User: The target is the DNA-binding protein H-NS from Burkholderiales: MSSYRELMEQKKNLDEQIAKVRKVEAATALAAIRAQIAEFGFTAQEVFPWQEPKKKAPAKYYDAQTGATWSGKGKPPRWIQGKDREAFLIQT

The starting antibody Fv is: VH: QVQLQQPGAELVKPGASVKVSCKASGYTFTKSPMYWVKQRPGQGLEWIGRISPEDDKTNYNQKFKGKATLTVDKSSSTAYMQLSSLTSEDSAVYYCAIRLLINRTVDYYWGQGTSVTVSS VL: DIVMTQSQKFMSTSVGDRVSVTCKASQNIDYLLAWYQQKPGQSPKALIYSASFRISGVPDRFTGSGSGTDFTLTISNVQSEDLAEYFCQQLNRLPTTFGAGTKLELK

Predicted complex (target, then binder):
Amino acid sequence: MSSYRELMEQKKNLDEQIAKVRKVEAATALAAIRAQIAEFGFTAQEVFPWQEPKKKAPAKYYDAQTGATWSGKGKPPRWIQGKDREAFLIQT
Amino acid sequence: QVQLQQPGAELVKPGASVKVSCKASGYTFTKSPMYWVKQRPGQGLEWIGRISPEDDKTNYNQKFKGKATLTVDKSSSTAYMQLSSLTSEDSAVYYCAIRLLINRTVDYYWGQGTSVTVSS
Amino acid sequence: DIVMTQSQKFMSTSVGDRVSVTCKASQNIDYLLAWYQQKPGQSPKALIYSASFRISGVPDRFTGSGSGTDFTLTISNVQSEDLAEYFCQQLNRLPTTFGAGTKLELK
Repeated sequence: MSSYRELMEQKKNLDEQIAKVRKVEAATALAAIRAQIAEFGFTAQEVFPWQEPKKKAPAKYYDAQTGATWSGKGKPPRWIQGKDREAFLIQT
Repeated sequence: QVQLQQPGAELVKPGASVKVSCKASGYTFTKSPMYWVKQRPGQGLEWIGRISPEDDKTNYNQKFKGKATLTVDKSSSTAYMQLSSLTSEDSAVYYCAIRLLINRTVDYYWGQGTSVTVSS
Repeated sequence: DIVMTQSQKFMSTSVGDRVSVTCKASQNIDYLLAWYQQKPGQSPKALIYSASFRISGVPDRFTGSGSGTDFTLTISNVQSEDLAEYFCQQLNRLPTTFGAGTKLELK
């Protein structure tokens, strides 16, 4: 029956072997992916589809002291809490 | 360019009503609340209330609830303030006003005022 | 309601002087204060918003300062056209309220 120390040394050796094999296999996989990209003429955007960021709601309120804005949605910022919001209203 | 046009004077009898107009031009009427202010000699300025033309939402000074009624006509870009059950205490100059915050720049515009005189 | 107090009803000055008009709020209004100028027979004209920002076209001899409860409008190098009445207005809470005014007169 292997000692605790013997098992920990085996684990260390196996982890090192796994790292070596993973590096070689990852390089081979990357080369195959690059070959397929070249074969089919995929663009970077086709391989890594960019998702358009969620559209930010337009500012409704403006604080002259800080230059901060707020859309009016969600939790009110501290600079407008408890105050008459129309004192901060932006006209477009 | 921005203008708020008010009639110059209204002479009315006690117990009657009067409707003061404020015709707006030079900005997008629906985007700014219209404020109404009363000024009497020796009494200073009192805020009556405001109305948002976009949704007709009003906020009244409690002192003027039941006295003043604010309305708008979007098709003519005109705000109205009706004063009811007139007494001598209602004799004053009444202003309409707006605040515009455009491109981080604030401007205030006031009408020239309507002098309401309540006399028997 | 927030009471706005302008302790001096009248102030005497001369052309070229520096004068300060004060306004005190009965409770904290942060910086939500406007200053107005009014001449006889005219509507109020806004000078300062948010305590310290000049309205476009207002001469730089008009400066606003203060926050919280104590506010000052300073007029440096007073000109004859500056002889008028000056009001503060708080815009922090409804009902928005005005000071009683300070009339600037020629000495």

All structures and binding effects here are computed rather than measured.

I only have budget for mutants that improve binding. Numbering each chain sequentially, does heavy Lys31→Tyr + heavy Arg50→Asn qualify?

Expert: The starting antibody has no reliable pose, so neither original residue has assignable contacts. The mutant doesn't qualify; predicted binding goes down. Its placement is also uncertain, leaving the drop unexplained. The start remains the parent sequence.

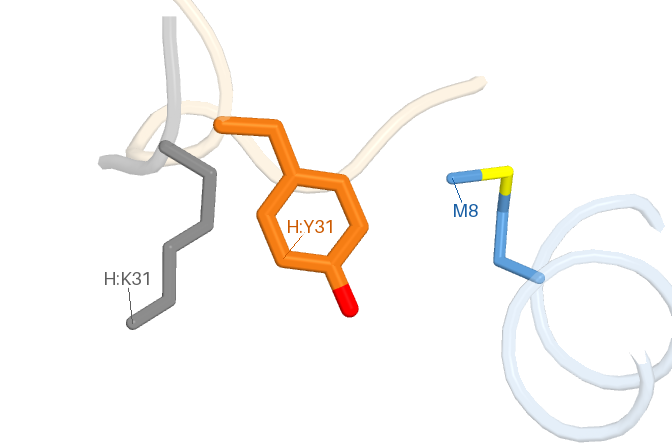
Heavy Lys31→Tyr is shown with target Met8, the old binder laid onto the new pose, with the old side chain gray, the new one orange and the target blue. These views use one predicted model apiece and draw its polar contacts as dashes; a bond that most other predictions lack is treated as absent in the text.

User: Light Leu91, in CDR-L3, has no assignable contacts either. Pick the word for binding after light Leu91→Tyr: stronger or weaker?

Expert: Stronger, as predicted. A credible pose emerges with the tyrosine against target Ala87, whose small methyl group may suit a broad ring. This mutant becomes the parent sequence.

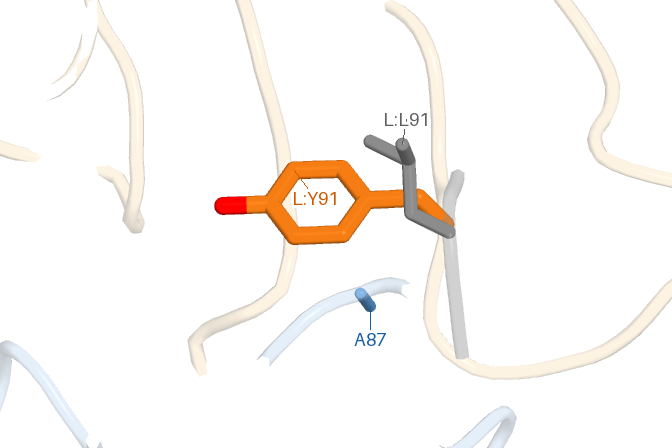
Light Leu91→Tyr is shown with target Ala87.

User: Heavy Pro33 rests against target Glu86 and Leu89, and light Leu32 against target Lys83 and Phe88. What's heavy Pro33→Phe + light Leu32→His likely to do to binding?

Expert: Likely diminish it, the predictions say, and no clear pose remains. Phenylalanine may crowd its neighbours, or histidine may suit a greasy contact poorly. Neither is kept.

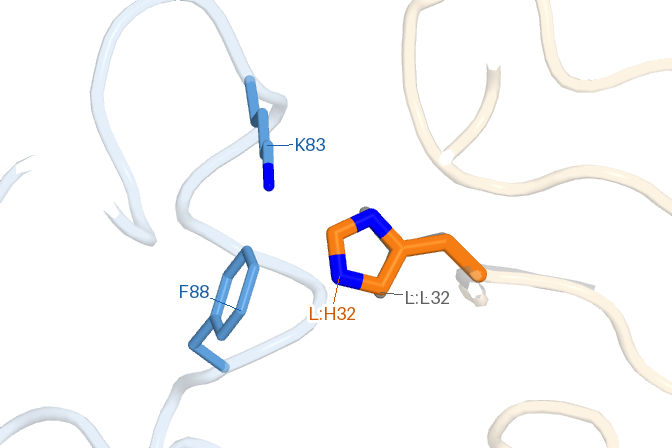
Light Leu32→His is shown with target Lys83 and Phe88.

User: Heavy Arg99, in CDR-H3, only grazes target Ala87 and Gln91. Is binding preserved with heavy Arg99→Thr?

Expert: No, predicted binding is greatly reduced, and the pose becomes uncertain. Such faint contacts don't explain so large a loss; arginine may support the loop's shape or supply useful charge. It stays.

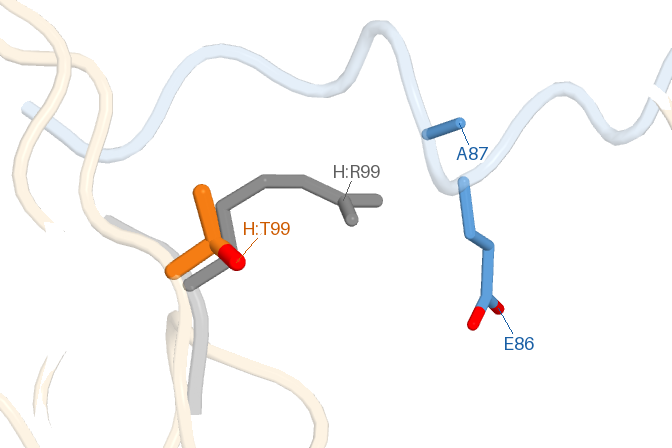
Heavy Arg99→Thr appears with target Glu86 and Ala87.

User: Heavy Leu100 lies against target Gln91, while light Tyr49, in the framework, brushes target Ala64. What's the effect of heavy Leu100→Met + light Tyr49→Phe?

Expert: Neutral, by prediction. Phenylalanine sits more snugly on Ala64, but methionine hardly reaches Gln91, and heavy Ser32 loses its contact there. The gain and losses may cancel, and the parent sequence stands.

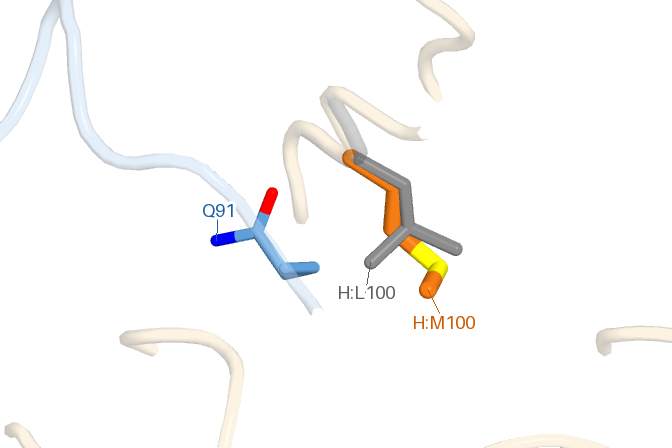
Heavy Leu100→Met appears with target Gln91.

User: Does light Leu32→Arg, replacing the CDR-L1 contact with target Lys83 and Phe88, weaken or strengthen the association?

Expert: It weakens the modelled association sharply, leaving no dependable pose. A long, positive side chain beside Lys83 plausibly brings repulsion while spoiling the nonpolar contact with Phe88. Leucine is retained.

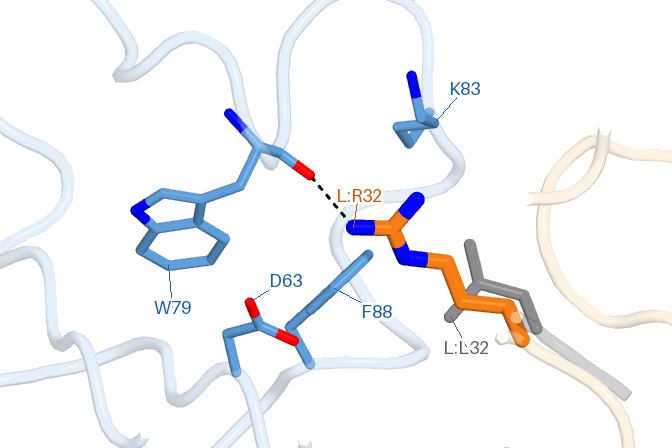
Light Leu32→Arg is drawn with target Asp63, Trp79, Lys83 and Phe88.

User: Heavy Tyr35 skims target Asp84, heavy Arg99 skims target Ala87 and Gln91, and light Asp30 forms a salt bridge with target Lys83. Does heavy Tyr35→Glu + heavy Arg99→Glu + light Asp30→Tyr qualify for my budget?

Expert: It doesn't; computed binding falls steeply, and the antibody cannot be placed reliably. The substitutions remove a salt bridge and add negative charge near an acidic stretch of the target. Either could hurt, and none of the three is kept.

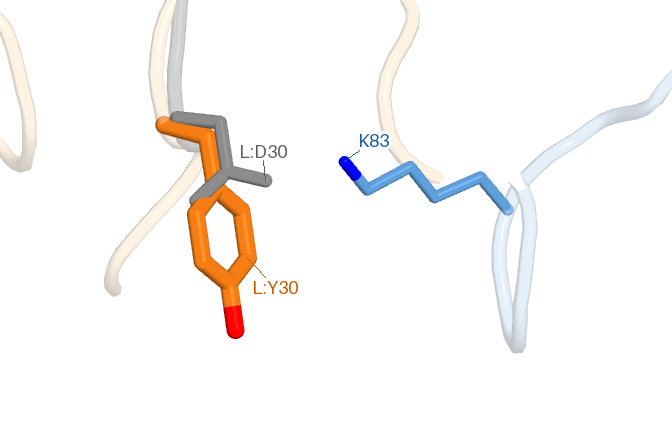
Light Asp30→Tyr is shown with target Lys83, the mutant laid onto the earlier design's pose.

User: Heavy Arg50 pairs with target Asp84 and touches Glu86. Heavy Leu101 contacts target Tyr62 and Ile90, with backbone hydrogen bonds to Gln91, and light Tyr91 covers target Ala87. Is binding stronger or weaker with heavy Arg50→Leu + heavy Leu101→Asp + light Tyr91→Val?

Expert: Much weaker in the prediction, with no settled pose. Losing a charge pair, putting an acid on a hydrophobic patch and shrinking the tyrosine could each contribute. The parent sequence is unchanged.

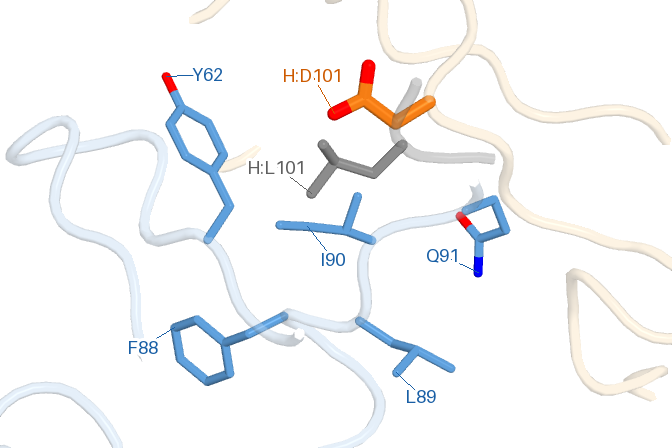
Heavy Leu101→Asp is shown with target Tyr62 and Phe88 through Gln91, the mutant laid onto the earlier design's pose.

User: Light Ser50, in CDR-L2, makes glancing contact with target Ala64 and Gln65. What's light Ser50→Leu likely to do?

Expert: Likely diminish binding, by prediction. The pose is too uncertain to show why, though leucine's branched shape may fit poorly here. The substitution is dropped.

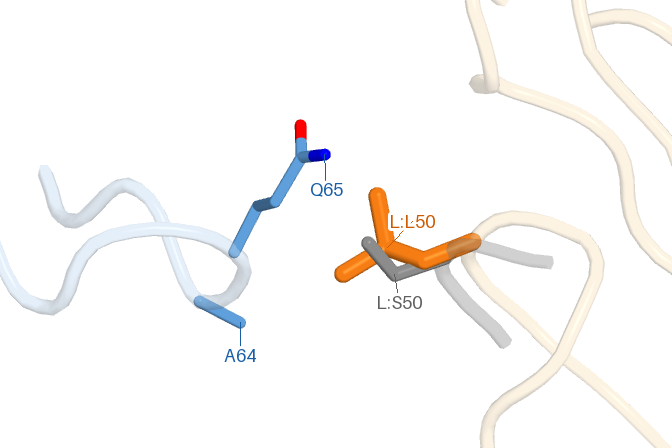
Light Ser50→Leu appears with target Ala64 and Gln65.

User: Light Asp30, in CDR-L1, pairs with target Lys83. Is binding preserved in the light Asp30→Leu mutant?

Expert: No, it's predicted to be reduced, and no trustworthy pose results. Leucine is similar in shape but uncharged, which suggests that the salt bridge matters. Aspartate stays.

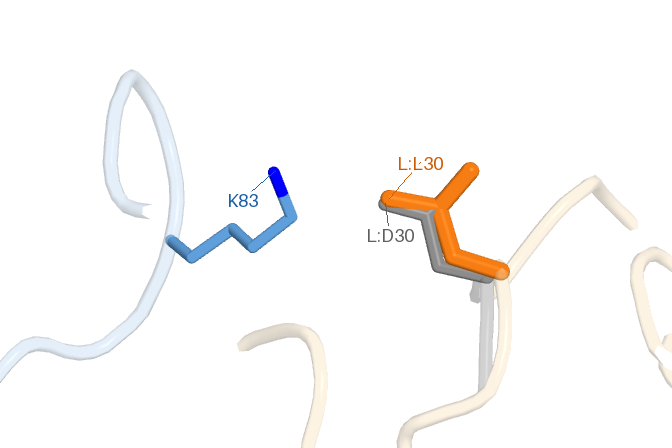
Light Asp30→Leu appears with target Lys83.

User: In CDR-L3, light Tyr91 meets target Ala87 and light Leu94 meets target Asp84. What's the effect of light Tyr91→Phe + light Leu94→Phe?

Expert: Negative, and the predicted loss is large. The new contacts are unresolved. The tyrosine hydroxyl may matter, or a ring at light position 94 may crowd Asp84, but this pair cannot separate those ideas. Both are discarded.

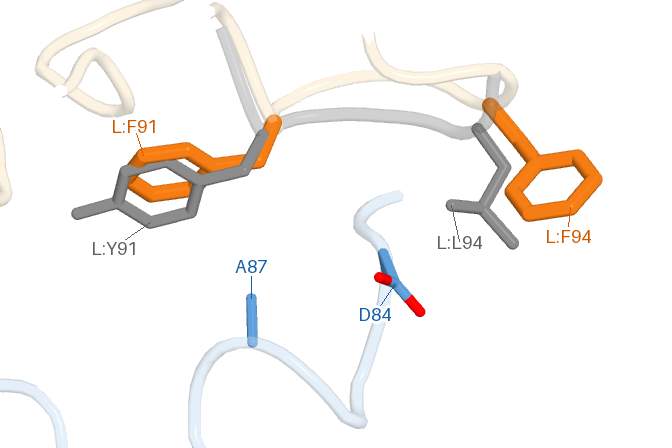
Light Tyr91→Phe + light Leu94→Phe is shown with target Asp84 and Ala87, the mutant laid onto the earlier design's pose.

User: Heavy Arg50, in CDR-H2, engages target Asp84 and Glu86, and light Phe53 lies over target Ala64 and Gln65. Does heavy Arg50→Tyr + light Phe53→Trp weaken or strengthen the association?

Expert: It greatly weakens the computed association, with no convincing pose. Tyrosine cannot replace arginine's salt bridge to Asp84, and tryptophan may be too bulky. The parent sequence stands.

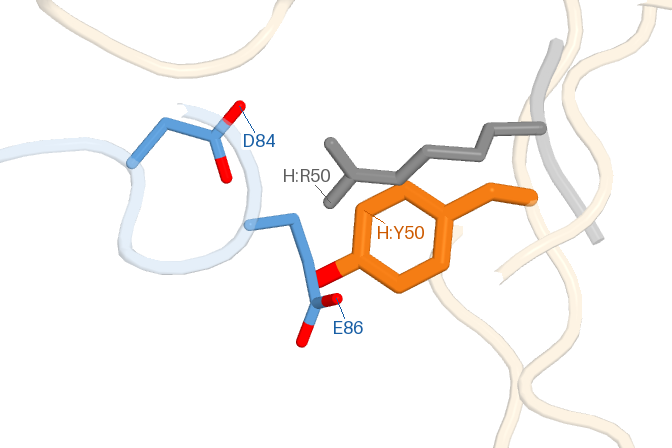
Heavy Arg50→Tyr is drawn with target Asp84 and Glu86.

User: The backbones of heavy Lys31 and heavy Leu101 hydrogen-bond to target Gln91. That leucine also touches target Tyr62 and Ile90, while heavy Arg50 pairs with target Asp84. Does heavy Lys31→Ile + heavy Arg50→Lys + heavy Leu101→Trp earn a place in my budget?

Expert: It doesn't; expected binding goes down, and the placement is unclear. Lysine keeps the charge but may lack arginine's reach, and tryptophan may overfill its site. No single cause is isolated, and nothing carries forward.

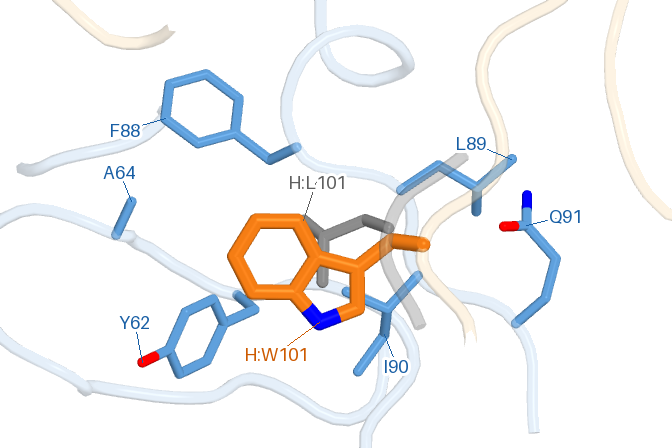
Heavy Leu101→Trp is drawn with target Tyr62, Ala64 and Phe88 through Gln91.

User: Heavy Arg104 leans on target Tyr62, and light Ser52 has no consistent target contact. Pick the word for heavy Arg104→Lys + light Ser52→Asn: stronger or weaker?

Expert: Stronger, as modelled. Lysine maintains the Tyr62 contact, and asparagine adds a hydrogen bond to target Gln65. Its longer polar side chain may bridge a gap that serine cannot, though either substitution could be contributing. Both enter the parent sequence.

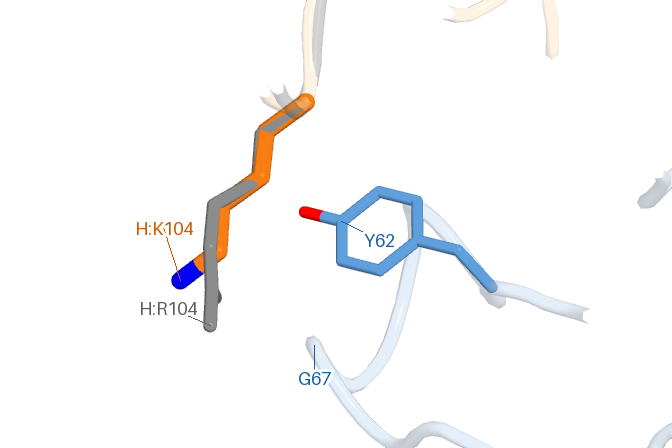
Heavy Arg104→Lys appears with target Tyr62 and Gly67.

User: Heavy Leu101 contacts target Tyr62, Ile90 and Gln91, light Leu32 contacts target Lys83 and Phe88, and light Ser50 now hydrogen-bonds to target Gln65. What's heavy Leu101→Met + light Leu32→Val + light Ser50→Met likely to do?

Expert: Likely enhance binding, according to the predictions. Heavy Met101 retains leucine's contacts, while light Val32 only brushes target Lys83, Ala87 and Phe88. Light Met50 gives up serine's side-chain bond to Gln65, keeps the backbone one, and settles against Ala87 and Phe88. Light Asn92 gains contact with Lys83, although heavy Arg99 loses its packing and hydrogen bond with Ala87.

Flexible, unbranched methionine at light position 50 may reach nonpolar surface that leucine cannot, perhaps using room left by valine. All three are carried forward and share the credit.

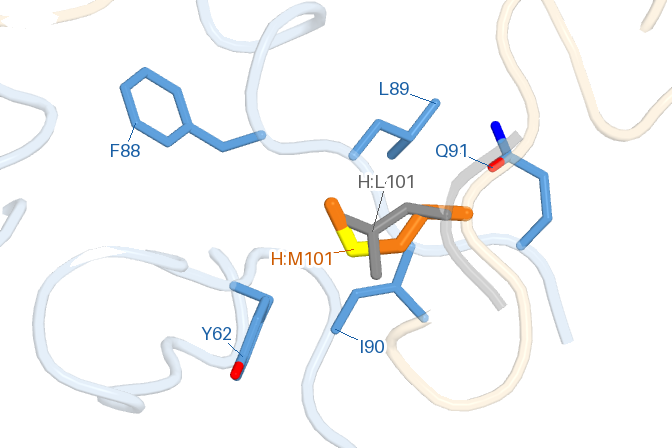
Heavy Leu101→Met is shown with target Tyr62 and Phe88 through Gln91.

User: Heavy Pro33, in CDR-H1, sits against target Glu86 and Leu89, and heavy Leu100 against target Gln91. Is binding preserved with heavy Pro33→Ser + heavy Leu100→Gln?

Expert: Preserved and improved, in the prediction. Serine hydrogen-bonds to Glu86, while glutamine only grazes Gln91. Glu86 also gains a hydrogen bond from heavy Tyr35 and a salt bridge with heavy Arg50, and heavy Met101 reaches target Phe88. A small hydroxyl side chain may let polar partners gather around the acid, though serine's effect is not isolated. Both join the parent sequence.

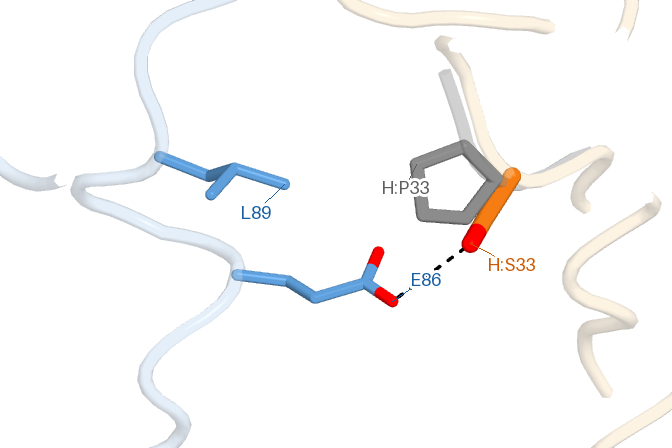
Heavy Pro33→Ser appears with target Glu86 and Leu89.

User: Heavy Arg99 now hydrogen-bonds to the backbone of target Glu86, heavy Lys104 rests on target Tyr62, and light Asp30 pairs with target Lys83. Does heavy Arg99→Asn + heavy Lys104→Trp + light Asp30→Ala weaken or strengthen the association?

Expert: It's predicted to weaken it severely, leaving the pose in doubt. Asparagine may be too short to stand in for arginine, and alanine cannot form a salt bridge, consistent with the single substitutions at those positions. Tryptophan's part is unclear. None is adopted.

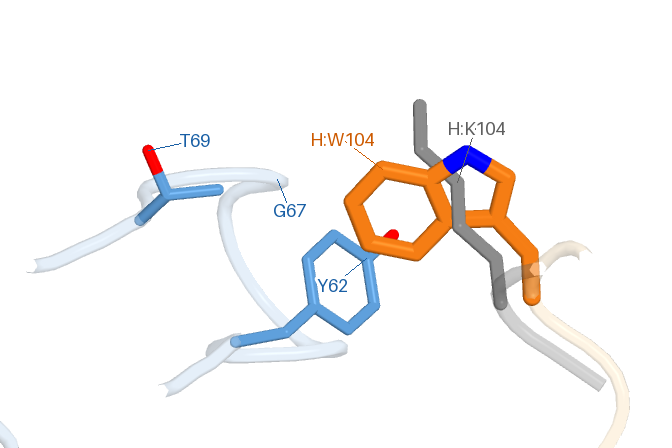
Heavy Lys104→Trp is shown with target Tyr62, Gly67 and Thr69, the mutant laid onto the earlier design's pose.

User: Light Phe53 covers target Ala64 and Gln65, and light Leu94 touches target Asp84. What's the effect of light Phe53→Leu + light Leu94→Ile?

Expert: Neutral, as computed. The new leucine keeps the Ala64 contact but loses Gln65, and isoleucine still meets Asp84. Both sites seem to tolerate these modest hydrophobic swaps, but the parent sequence is retained.

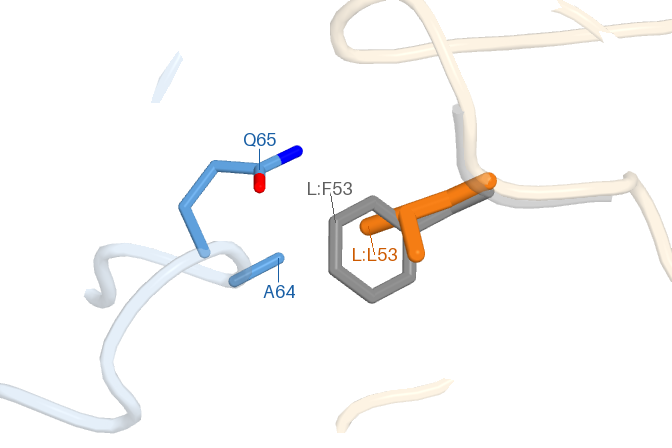
Light Phe53→Leu appears with target Ala64 and Gln65.

User: Which design is best overall?

Expert: The best is the current parent sequence: VH: QVQLQQPGAELVKPGASVKVSCKASGYTFTKSSMYWVKQRPGQGLEWIGRISPEDDKTNYNQKFKGKATLTVDKSSSTAYMQLSSLTSEDSAVYYCAIRQMINKTVDYYWGQGTSVTVSS VL: DIVMTQSQKFMSTSVGDRVSVTCKASQNIDYVLAWYQQKPGQSPKALIYMANFRISGVPDRFTGSGSGTDFTLTISNVQSEDLAEYFCQQYNRLPTTFGAGTKLELK

It carries heavy Pro33→Ser + Leu100→Gln + Leu101→Met + Arg104→Lys and light Leu32→Val + Ser50→Met + Ser52→Asn + Leu91→Tyr. Its predicted binding is far better than the start's, with moderate confidence in the modelled interface.

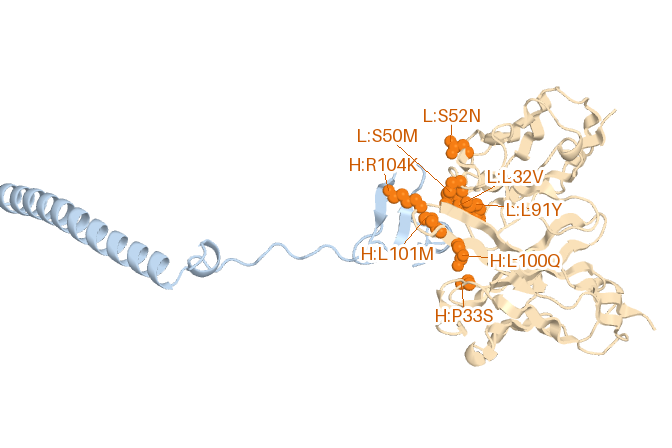
The whole final complex shows the target in pale blue and the binder in pale orange, with side chains that differ from the start as orange spheres.

User: What does this target want from a binder?

Expert: The predictions favor matching the charges on its Lys83 to Glu86 stretch. Light Asp30 pairs with target Lys83, and heavy Arg50 with target Asp84 and Glu86. The hydroxyls of heavy Ser33 and Tyr35 also bond to Glu86, while heavy Arg99 holds its backbone.

On the nonpolar surface, they favor flexible hydrophobic side chains and a well-placed tyrosine: heavy Met101 against target Tyr62, Phe88 and Ile90, light Met50 against target Ala87 and Phe88, and light Tyr91 on Ala87. Hydrogen bonds complete the fit, from the backbones of heavy Lys31 and Met101 to target Gln91, and from light Asn52 to target Gln65. Light positions 53 and 94 accept medium-sized hydrophobic residues.

The predictions argue most directly against giving up heavy Arg99 or light Asp30, and against arginine at light position 32 or leucine at light position 50. On the less certain evidence of combined substitutions, they also discourage replacing heavy Arg50 or light Tyr91, putting an acid at heavy position 101, and adding bulky rings at heavy positions 33 and 101 or light position 94.